Side-chain replacements in a nanobody against cysteine dioxygenase

The target is cysteine dioxygenase from Alphaproteobacteria: MTVTLESLADEIRTALTSDPGPGGKDTVCKIVSKALLDKEFVAAHLKDRADGEHPREVLFEDPDLGFCICGHVYAGSAHGEPHDHGSSWAIYGQATGETEMTDWKIVKQGSDAQPKLVEKERTYTLVPGDAHFYDVGDVHSPSREAPVKLIRIEGANLDEVQRSNIKAA

The starting binder is a nanobody: QVQLVESGGGLVQAGGTLKLSCAASGSTSGIRYMAWYRQAPGKQRELVASIDSFIMYSYADSVKGRFTISKDNAENTLYLRMNSLKPEDTAVYYCKAITTIGHTNRDYWGQGTQVTVSS

This is the structural model for those sequences.
């Protein structure tokens, strides 16, 4: 059975409606991992890009629950600063290549005038087929030395979400 | 609509430093990605460095460790600090921005600023 955006969105909606908590996100991770095995789905929605071209495309936005399915394609190396997703959660689904992910712990809460201060907690690798859930407030940073493609499930369109002010201690 | 205006180019000796600026104005709230590109005579335009709304940085291998991209969100200004400049860095440097509104992306380019590095 070939995965489509519509069938993927339907499965995600069902999982989140059935369990809006972390269990539902765990189920979405399994759904995404299965979709990443569908080479036709990956090829259809995660097309190659030129080095430095804008990596992100919103593929689907759910009109009822507000979650998004997004494609991210990085044609070369890319390195991120520690960040969260503001009031949203996200799931990172690795389709091709590898991402070195670092999780950060908060060591000082911020305020309107001061950033949250964070320190590295652990580093791990996402490989093709992996899907990982980052809840509201989870701080992480990706690092990539070579091209990658990934599917992201976002609780809300992250283009419209304000992220926390965060600084490495 | 977004307007991009580059500044800070000029003539510099090899080993020198320049800081380029790109001021964005107009409908800037939709900007999700900004980058510096360059084009040397007879060559295709190539990426130098980029930054997106997730604070992901990318650098061309030829400038990694020498150039630093940064953005001042309050001033909507993109910067490129160029250290240890080489004659092969000679090019017109262009600022690029991409806006995303709904699911629609739009590209915007500045007019460019010339950087010339003498040996």
């Amino acid at each position: 059975m070939t995965v489509t955006l519509e069938s993927l969105a339907d499965e995600i909606r069902t999982a989140l409606t059935s369990d809006p908590g972390p269990g539902g996100k765990d189920t979405v991770c399994k759904i995404v991992s299965k979709a990443l095995l569908d080479k036709e789905f990956v090829a259809a929605h995660l097309k190659d890009r030129a080095d430095g071209e804008h990596p992100r495309e919103v593929l689907f936005e759910d009109p009822d629950l507000g979650f998004c399915i997004c494609g991210h394609v990085y044609a070369g190396s890319a390195h991120g600063e520690p960040h969260d997703h503001g009031s949203s959660w996200a799931i990172y689904g690795q389709a091709t290549g590898e991402t070195e992910m670092t999780d950060w712990k908060i060591v000082k809460q911020g305020s309107d005038a001061q950033p949250k201060l964070v320190e590295k907690e652990r580093t791990y690798t996402l490989v093709p087929g992996d899907a990982h859930f980052y809840d509201v407030g989870d701080v992480h940073s990706p690092s990539r030395e070579a091209p990658v493609k990934l599917i992201r499930i976002e609780g809300a369109n992250l283009d419209e979400v304000q992220r926390s002010n965060i600084k490495a201690a | 609509q977004v307007q991009l205006v580059e500044s800070g180019g000029g003539l510099v000796q090899a080993g020198g430093t320049l800081k380029l600026s790109c001021a964005a104005s107009g409908s800037t709230s939709g900007i999700r990605y900004m980058a510096w590109y360059r084009q040397a005579p007879g060559k295709q335009r190539e990426l130098v460095a980029s930054i997106d709304s997730f604070i992901m940085y990318s650098y061309a291998d030829s400038v990694k460790g020498r150039f630093t991209i940064s953005k001042d969100n309050a001033e909507n200004t993109l910067y490129l600090r160029m250290n240890s400049l080489k004659p092969e860095d000679t090019a017109v440097y262009y600022c690029k921005a991409i806006t995303t509104i709904g699911h629609t992306n739009r590209d915007y380019w500045g007019q460019g600023t010339q950087v010339t590095v003498s040996s």

The site spans the target's loop and strand from D51 to V58, a second stretch from Y74 to H83, and the area around helical D159. Residues are numbered sequentially along each chain, without an antibody numbering scheme. Every structure and binding outcome here is a prediction, with no experiment behind it. Each mutant is built on and compared with the current lead, initially the starting binder.

The first mutant pairs S58I with Y59G in CDR2. Binder S58 hydrogen-bonds to the backbone of target S77, which binder Y59 only grazes. Its predicted binding falls far below the current lead's. No reliable pose emerges, so any reason is a guess: isoleucine cannot make serine's side-chain bond, and glycine may loosen the strand.

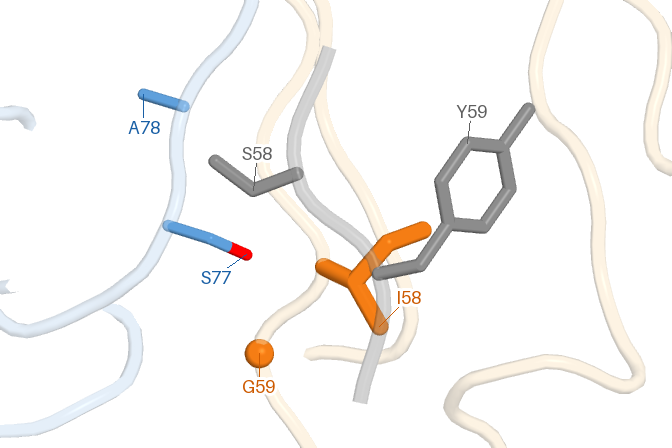
S58I and Y59G near target S77 and A78, with old side chains gray, new ones orange and target residues blue. Each close-up shows one of several predicted models, with close polar atoms joined by dashes; the description keeps to bonds found in a majority of the models.

R32K alters CDR1, where the arginine lies against target D159, forming a salt bridge and a hydrogen bond to its backbone. If you make this replacement, predicted binding stays about level, and the lead is unchanged. Lysine keeps the packing and the backbone bond, which suggests the salt bridge itself is dispensable.

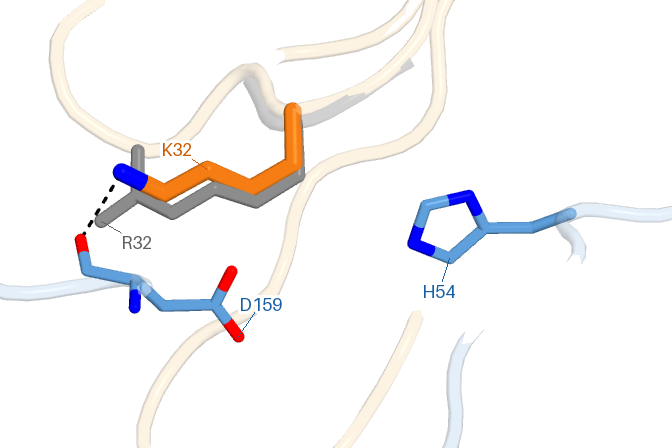
R32K beside target H54 and D159.

R32G and Y33K come together. Binder R32 holds target D159, while Y33 covers target G52 to P55 and bonds to the G52 backbone. We'd expect weaker binding than the current lead's. Glycine lets go of D159, and lysine bonds to the backbones of target D51 and E53 but packs against only H54. The new bonds apparently cannot repay the lost contact.

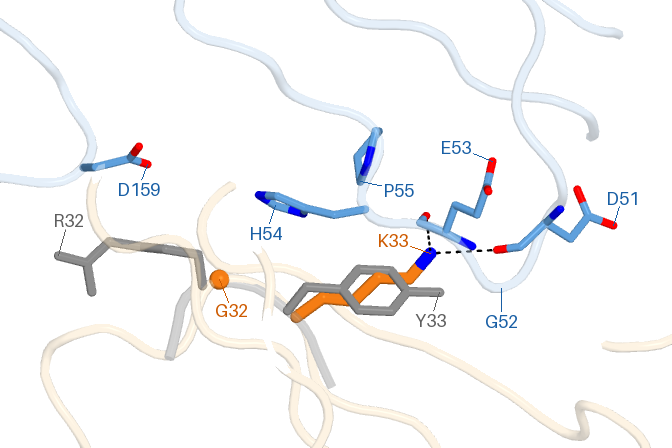
R32G and Y33K with target D51 to P55 and D159.

F54D and Y57F both sit in CDR2. Binder F54 rests against target R56, H72, L158 and R163, and Y57 pairs backbone to backbone with target H79 while leaning on E81. This mutant behaves in the model as an improved binder and becomes the current lead. F57 keeps tyrosine's contacts, whereas D54 has no lasting partner. Binder D52 now meets target P55, and binder I55 shifts its packing from target E81 to H83. Shedding the bulky F54 may let the loop settle, but neither replacement is tested alone.

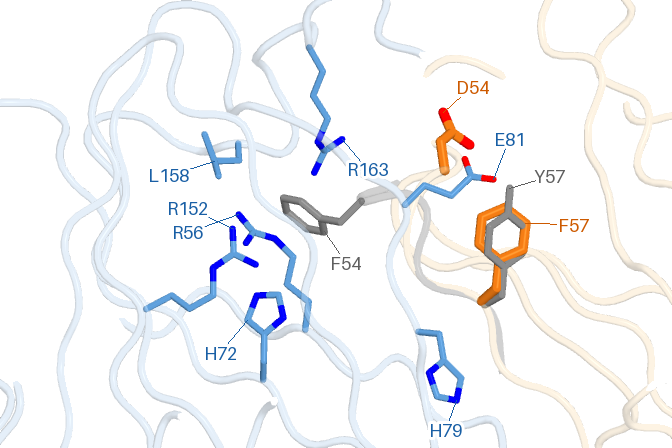
F54D and Y57F among target R56, H72, H79, E81, R152, L158 and R163.

I98T changes a CDR3 residue that lies against target H54. It pushes predicted binding upward and is carried forward. Threonine still touches H54, and hydrogen bonds appear from binder H103 to target E61 and from binder N105 to the target R56 backbone. A smaller, more polar side chain probably lets CDR3 seat better.

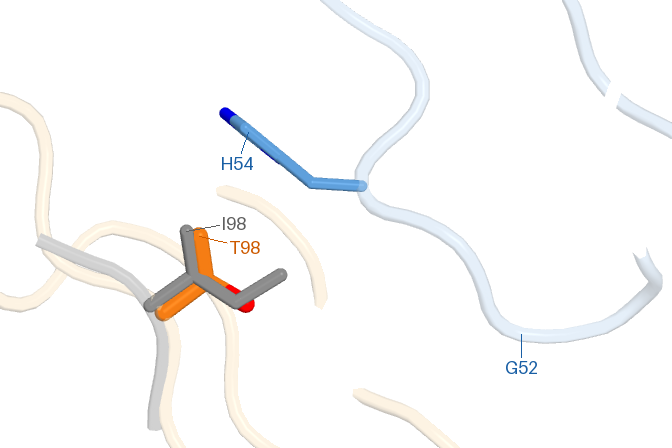
I98T beside target G52 and H54.

F57Y and T98I restore two starting residues, where binder F57 meets target H79 and E81 and binder T98 meets target H54. Once both are in the sequence, predicted affinity is much lower. Tyrosine keeps the same contacts and isoleucine adds target E53, but binder N105 loses its bond to R56 and binder L47 leaves target G52. This fits a preference for less bulk at 98, though tyrosine may contribute.

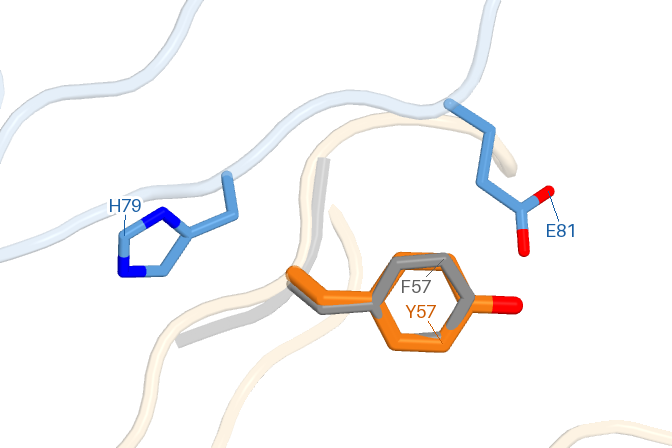
F57Y beside target H79 and E81.

T100K and H103I alter CDR3. Binder T100 brushes target H54 and D159, while H103 touches target V58 and bonds to E61. Modelled binding falls far short of the current lead's. K100 forms a salt bridge with D159 but sits near the target's positive R56, and binder R32 loses its own bridge to D159. I103 finds no stable partner, and binder N105 loses its bond. The lysine seems to displace an existing interaction while adding repulsion.

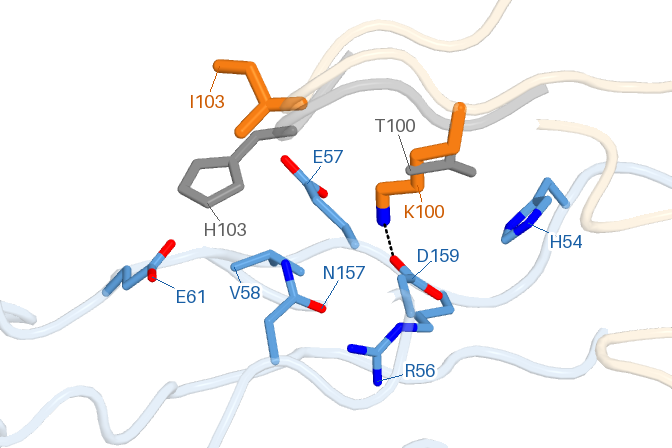
T100K and H103I with target H54, R56, E57, V58, E61, N157 and D159.

F57Y is next paired with H103G. Binder F57 lies along target H79 and E81, and H103 reaches target V58 and E61. If you make both replacements, predicted binding goes down. Tyrosine preserves the contacts at 57, while glycine gives up those at 103, the more visible explanation.

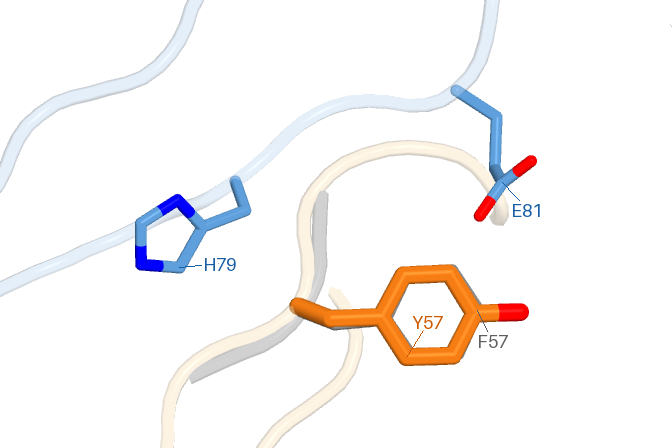
The F57Y replacement with target H79 and E81.

R32Y and F57N replace the binder's arginine on target D159 and its ring on target E81. We'd expect far weaker binding than the current lead's. The complex cannot be modelled with confidence, so contacts offer no explanation and the loss cannot be assigned to either position.

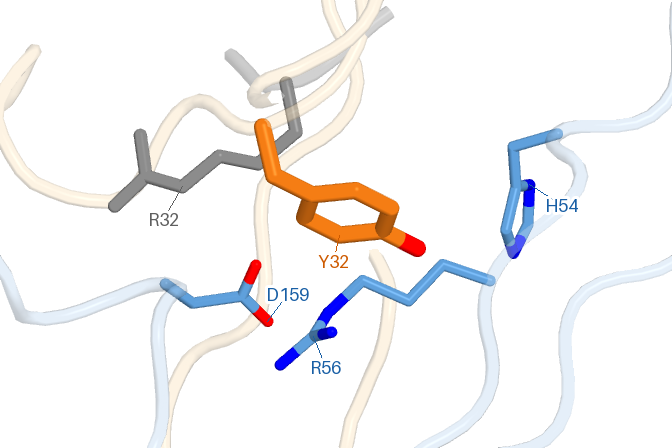
R32Y near target H54, R56 and D159.

T98V joins H103G, changing the binder's contacts with target H54 and with target V58 and E61, respectively. This mutant behaves in the model as a compromised binder. Valine still touches H54 and binder M56 gains contact with target Y74, but G103 disengages and binder N105 loses its bond to R56. Valine is about threonine's size, so the missing hydroxyl may matter, although glycine could account for the loss.

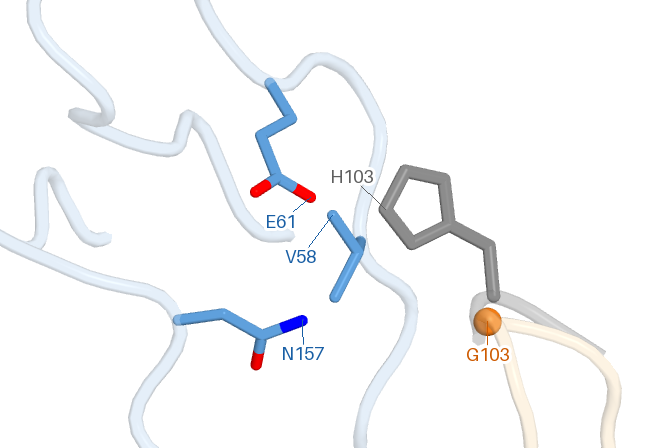
H103G near target V58, E61 and N157.

Y33L and T98S both shrink side chains. Binder Y33 covers target G52 to P55, bonding to the G52 backbone, and T98 touches target H54. Together they push predicted binding upward, giving a new current lead. Leucine only skims the loop, serine stays on H54, and binder R32 now reaches H54 too, while framework Y37 stops packing against target G52. Less bulk may let this loop nestle in more comfortably, though the credit belongs to the pair.

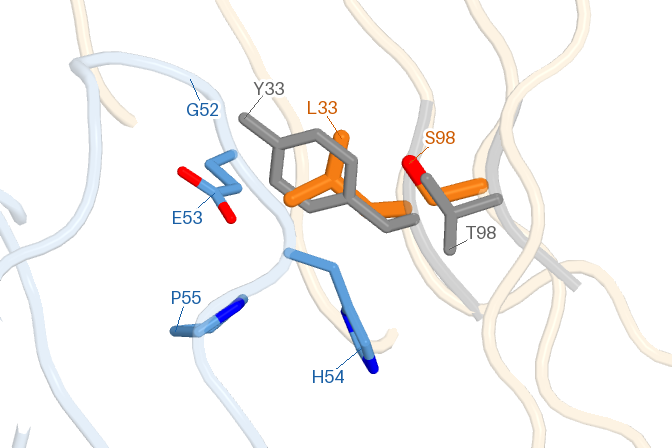
Y33L and T98S along target G52, E53, H54 and P55.

F57R comes with H103N. Binder F57 meets target H79 and E81, and H103 rests on target V58. With both in the sequence, predicted affinity is lower. Arginine keeps the backbone pairing and adds a salt bridge to E81, but N103 loses steady contact, binder S98 leaves target H54, and binder Y37 loses its bonds to the target D51 and G52 backbones. The new bridge may pull the binder away from that loop.

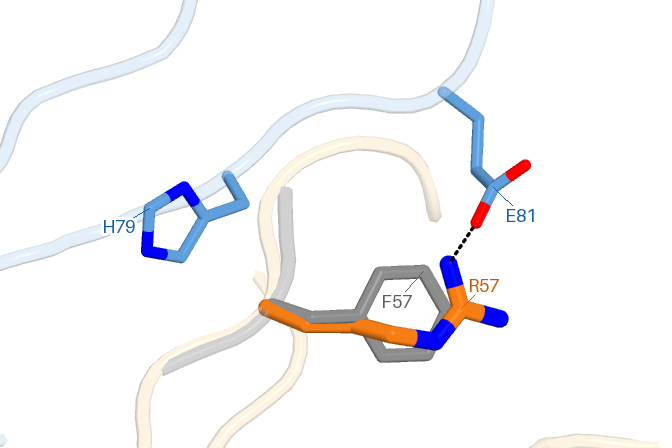
F57R beside target H79 and E81.

S53N and M56L alter CDR2, where binder S53 bonds through its backbone to target R163, and M56 lies against target A78, H79, G80 and P142. Predicted binding roughly parallels the current lead's, and the pair is not kept. The bond survives, as suits a main-chain interaction, and leucine settles against target Y74 and A78. Binder R32 moves its packing from target D159 toward positive R56. The patch under position 56 seems to accept either hydrophobic side chain.

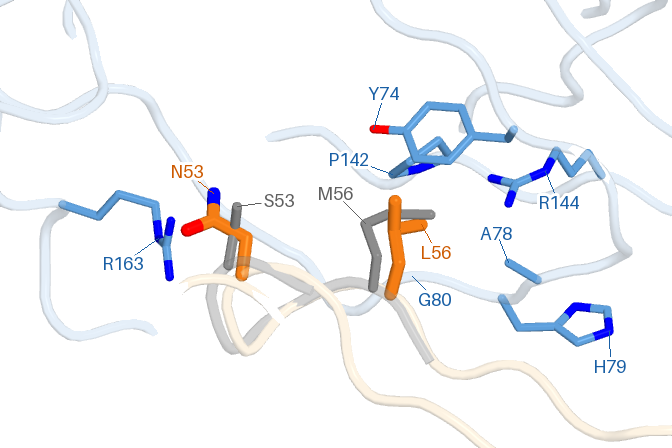
S53N and M56L with target Y74, A78, H79, G80, P142, R144 and R163.

L33I is paired with T100E. Binder L33 skims target G52 to P55, and T100 hydrogen-bonds to target H54. If you make these replacements, predicted binding drops sharply. Both new residues touch H54 and glutamate keeps the bond, but its negative charge lies near target D159. Binder R32 stops packing against D159, and binder Y37 loses its bonds to the target loop. Repulsion is a likely cause, and isoleucine's branching may add to it.

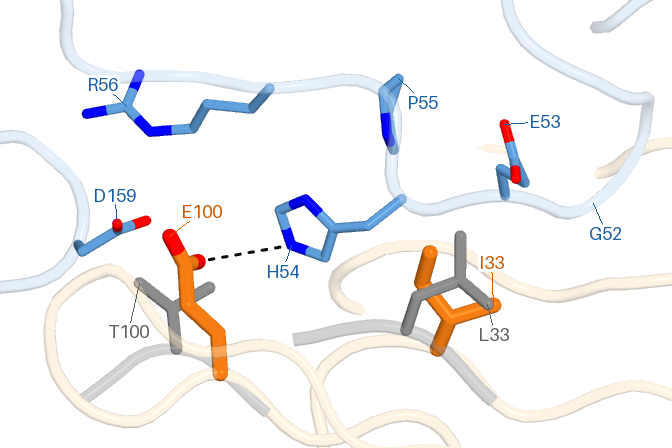
L33I and T100E with target G52 to R56 and D159.

H103N now appears alone, replacing the binder histidine on target V58. We'd expect binding on par with the current lead's, which stays in place. Asparagine keeps V58 and adds a hydrogen bond to target N157. This tolerance points to F57R as the likelier cause of the loss when the two are combined.

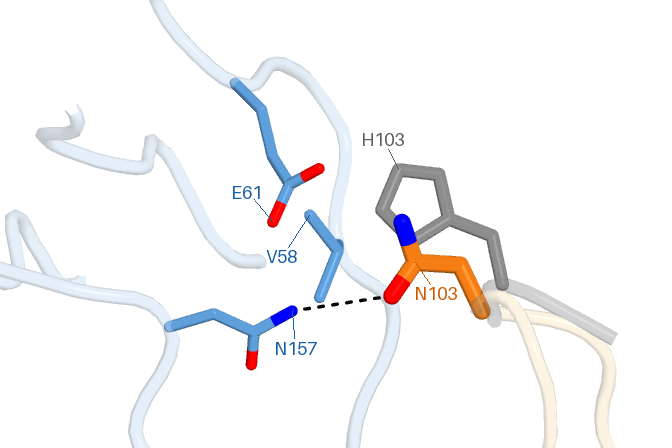
H103N with target V58, E61 and N157.

R32G comes with D54N. Binder R32 touches target H54 and holds D159, while binder D54 only grazes target E81. The mutant behaves in the model as a severely compromised binder. N54 bonds to target H72, R152 and R163, and further bonds form elsewhere, but glycine abandons D159, and binder Y37 and N105 lose bonds to the target G52 and R56 backbones. The new bonds apparently cannot make up for these losses.

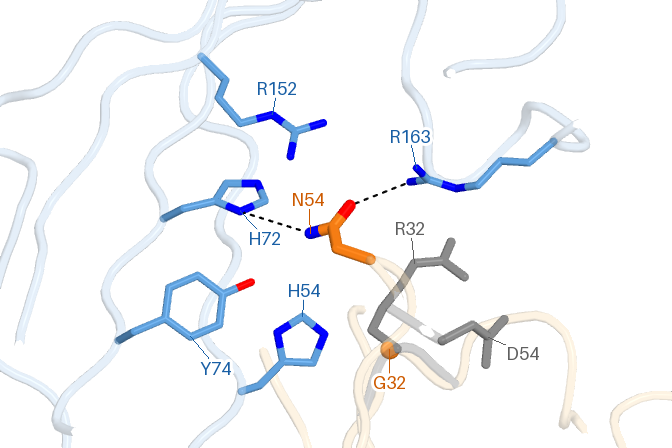
R32G and D54N with target H54, H72, Y74, R152 and R163, the old binder laid onto the new pose.

The best design carries Y33L, F54D, Y57F and I98S, and is predicted to bind far better than the starting nanobody: QVQLVESGGGLVQAGGTLKLSCAASGSTSGIRLMAWYRQAPGKQRELVASIDSDIMFSYADSVKGRFTISKDNAENTLYLRMNSLKPEDTAVYYCKASTTIGHTNRDYWGQGTQVTVSS

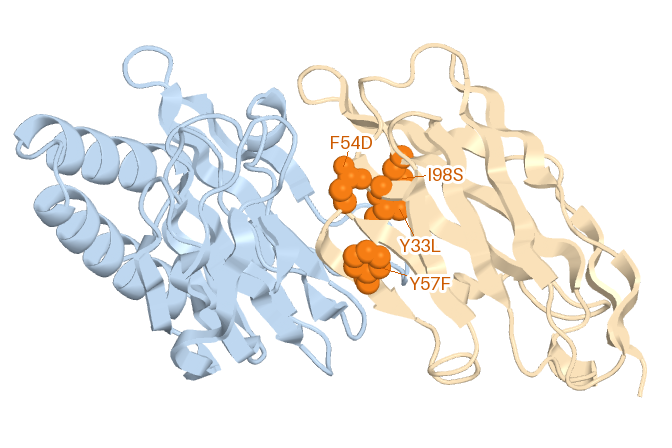
The whole final complex, with the target pale blue, the binder pale orange and side chains that differ from the start as orange spheres.

The predictions favor a long, positive side chain at binder position 32, arginine or lysine, against target D159. Around target H54 they favor a small polar residue at 98, with leucine at 33 alongside serine, and neutral threonine at 100. Binder Y37, K96 and N105 bond to the target backbone along this stretch, and position 103 suits histidine or asparagine against target V58.

In CDR2, binder I55 and F57 pair with the backbones of target E81 and H79, while S58 bonds to target S77. The models favor a hydrophobic residue at 56, and phenylalanine at 57 together with aspartate at 54. Mutants with glycine at 32 or 103, a charge at 100 between target R56 and D159, or arginine at 57 all fare worse in prediction, though each carries a second replacement. An added salt bridge or hydrogen bond is no predicted guarantee of gain when it disturbs the hold on the target's D51 to R56 stretch.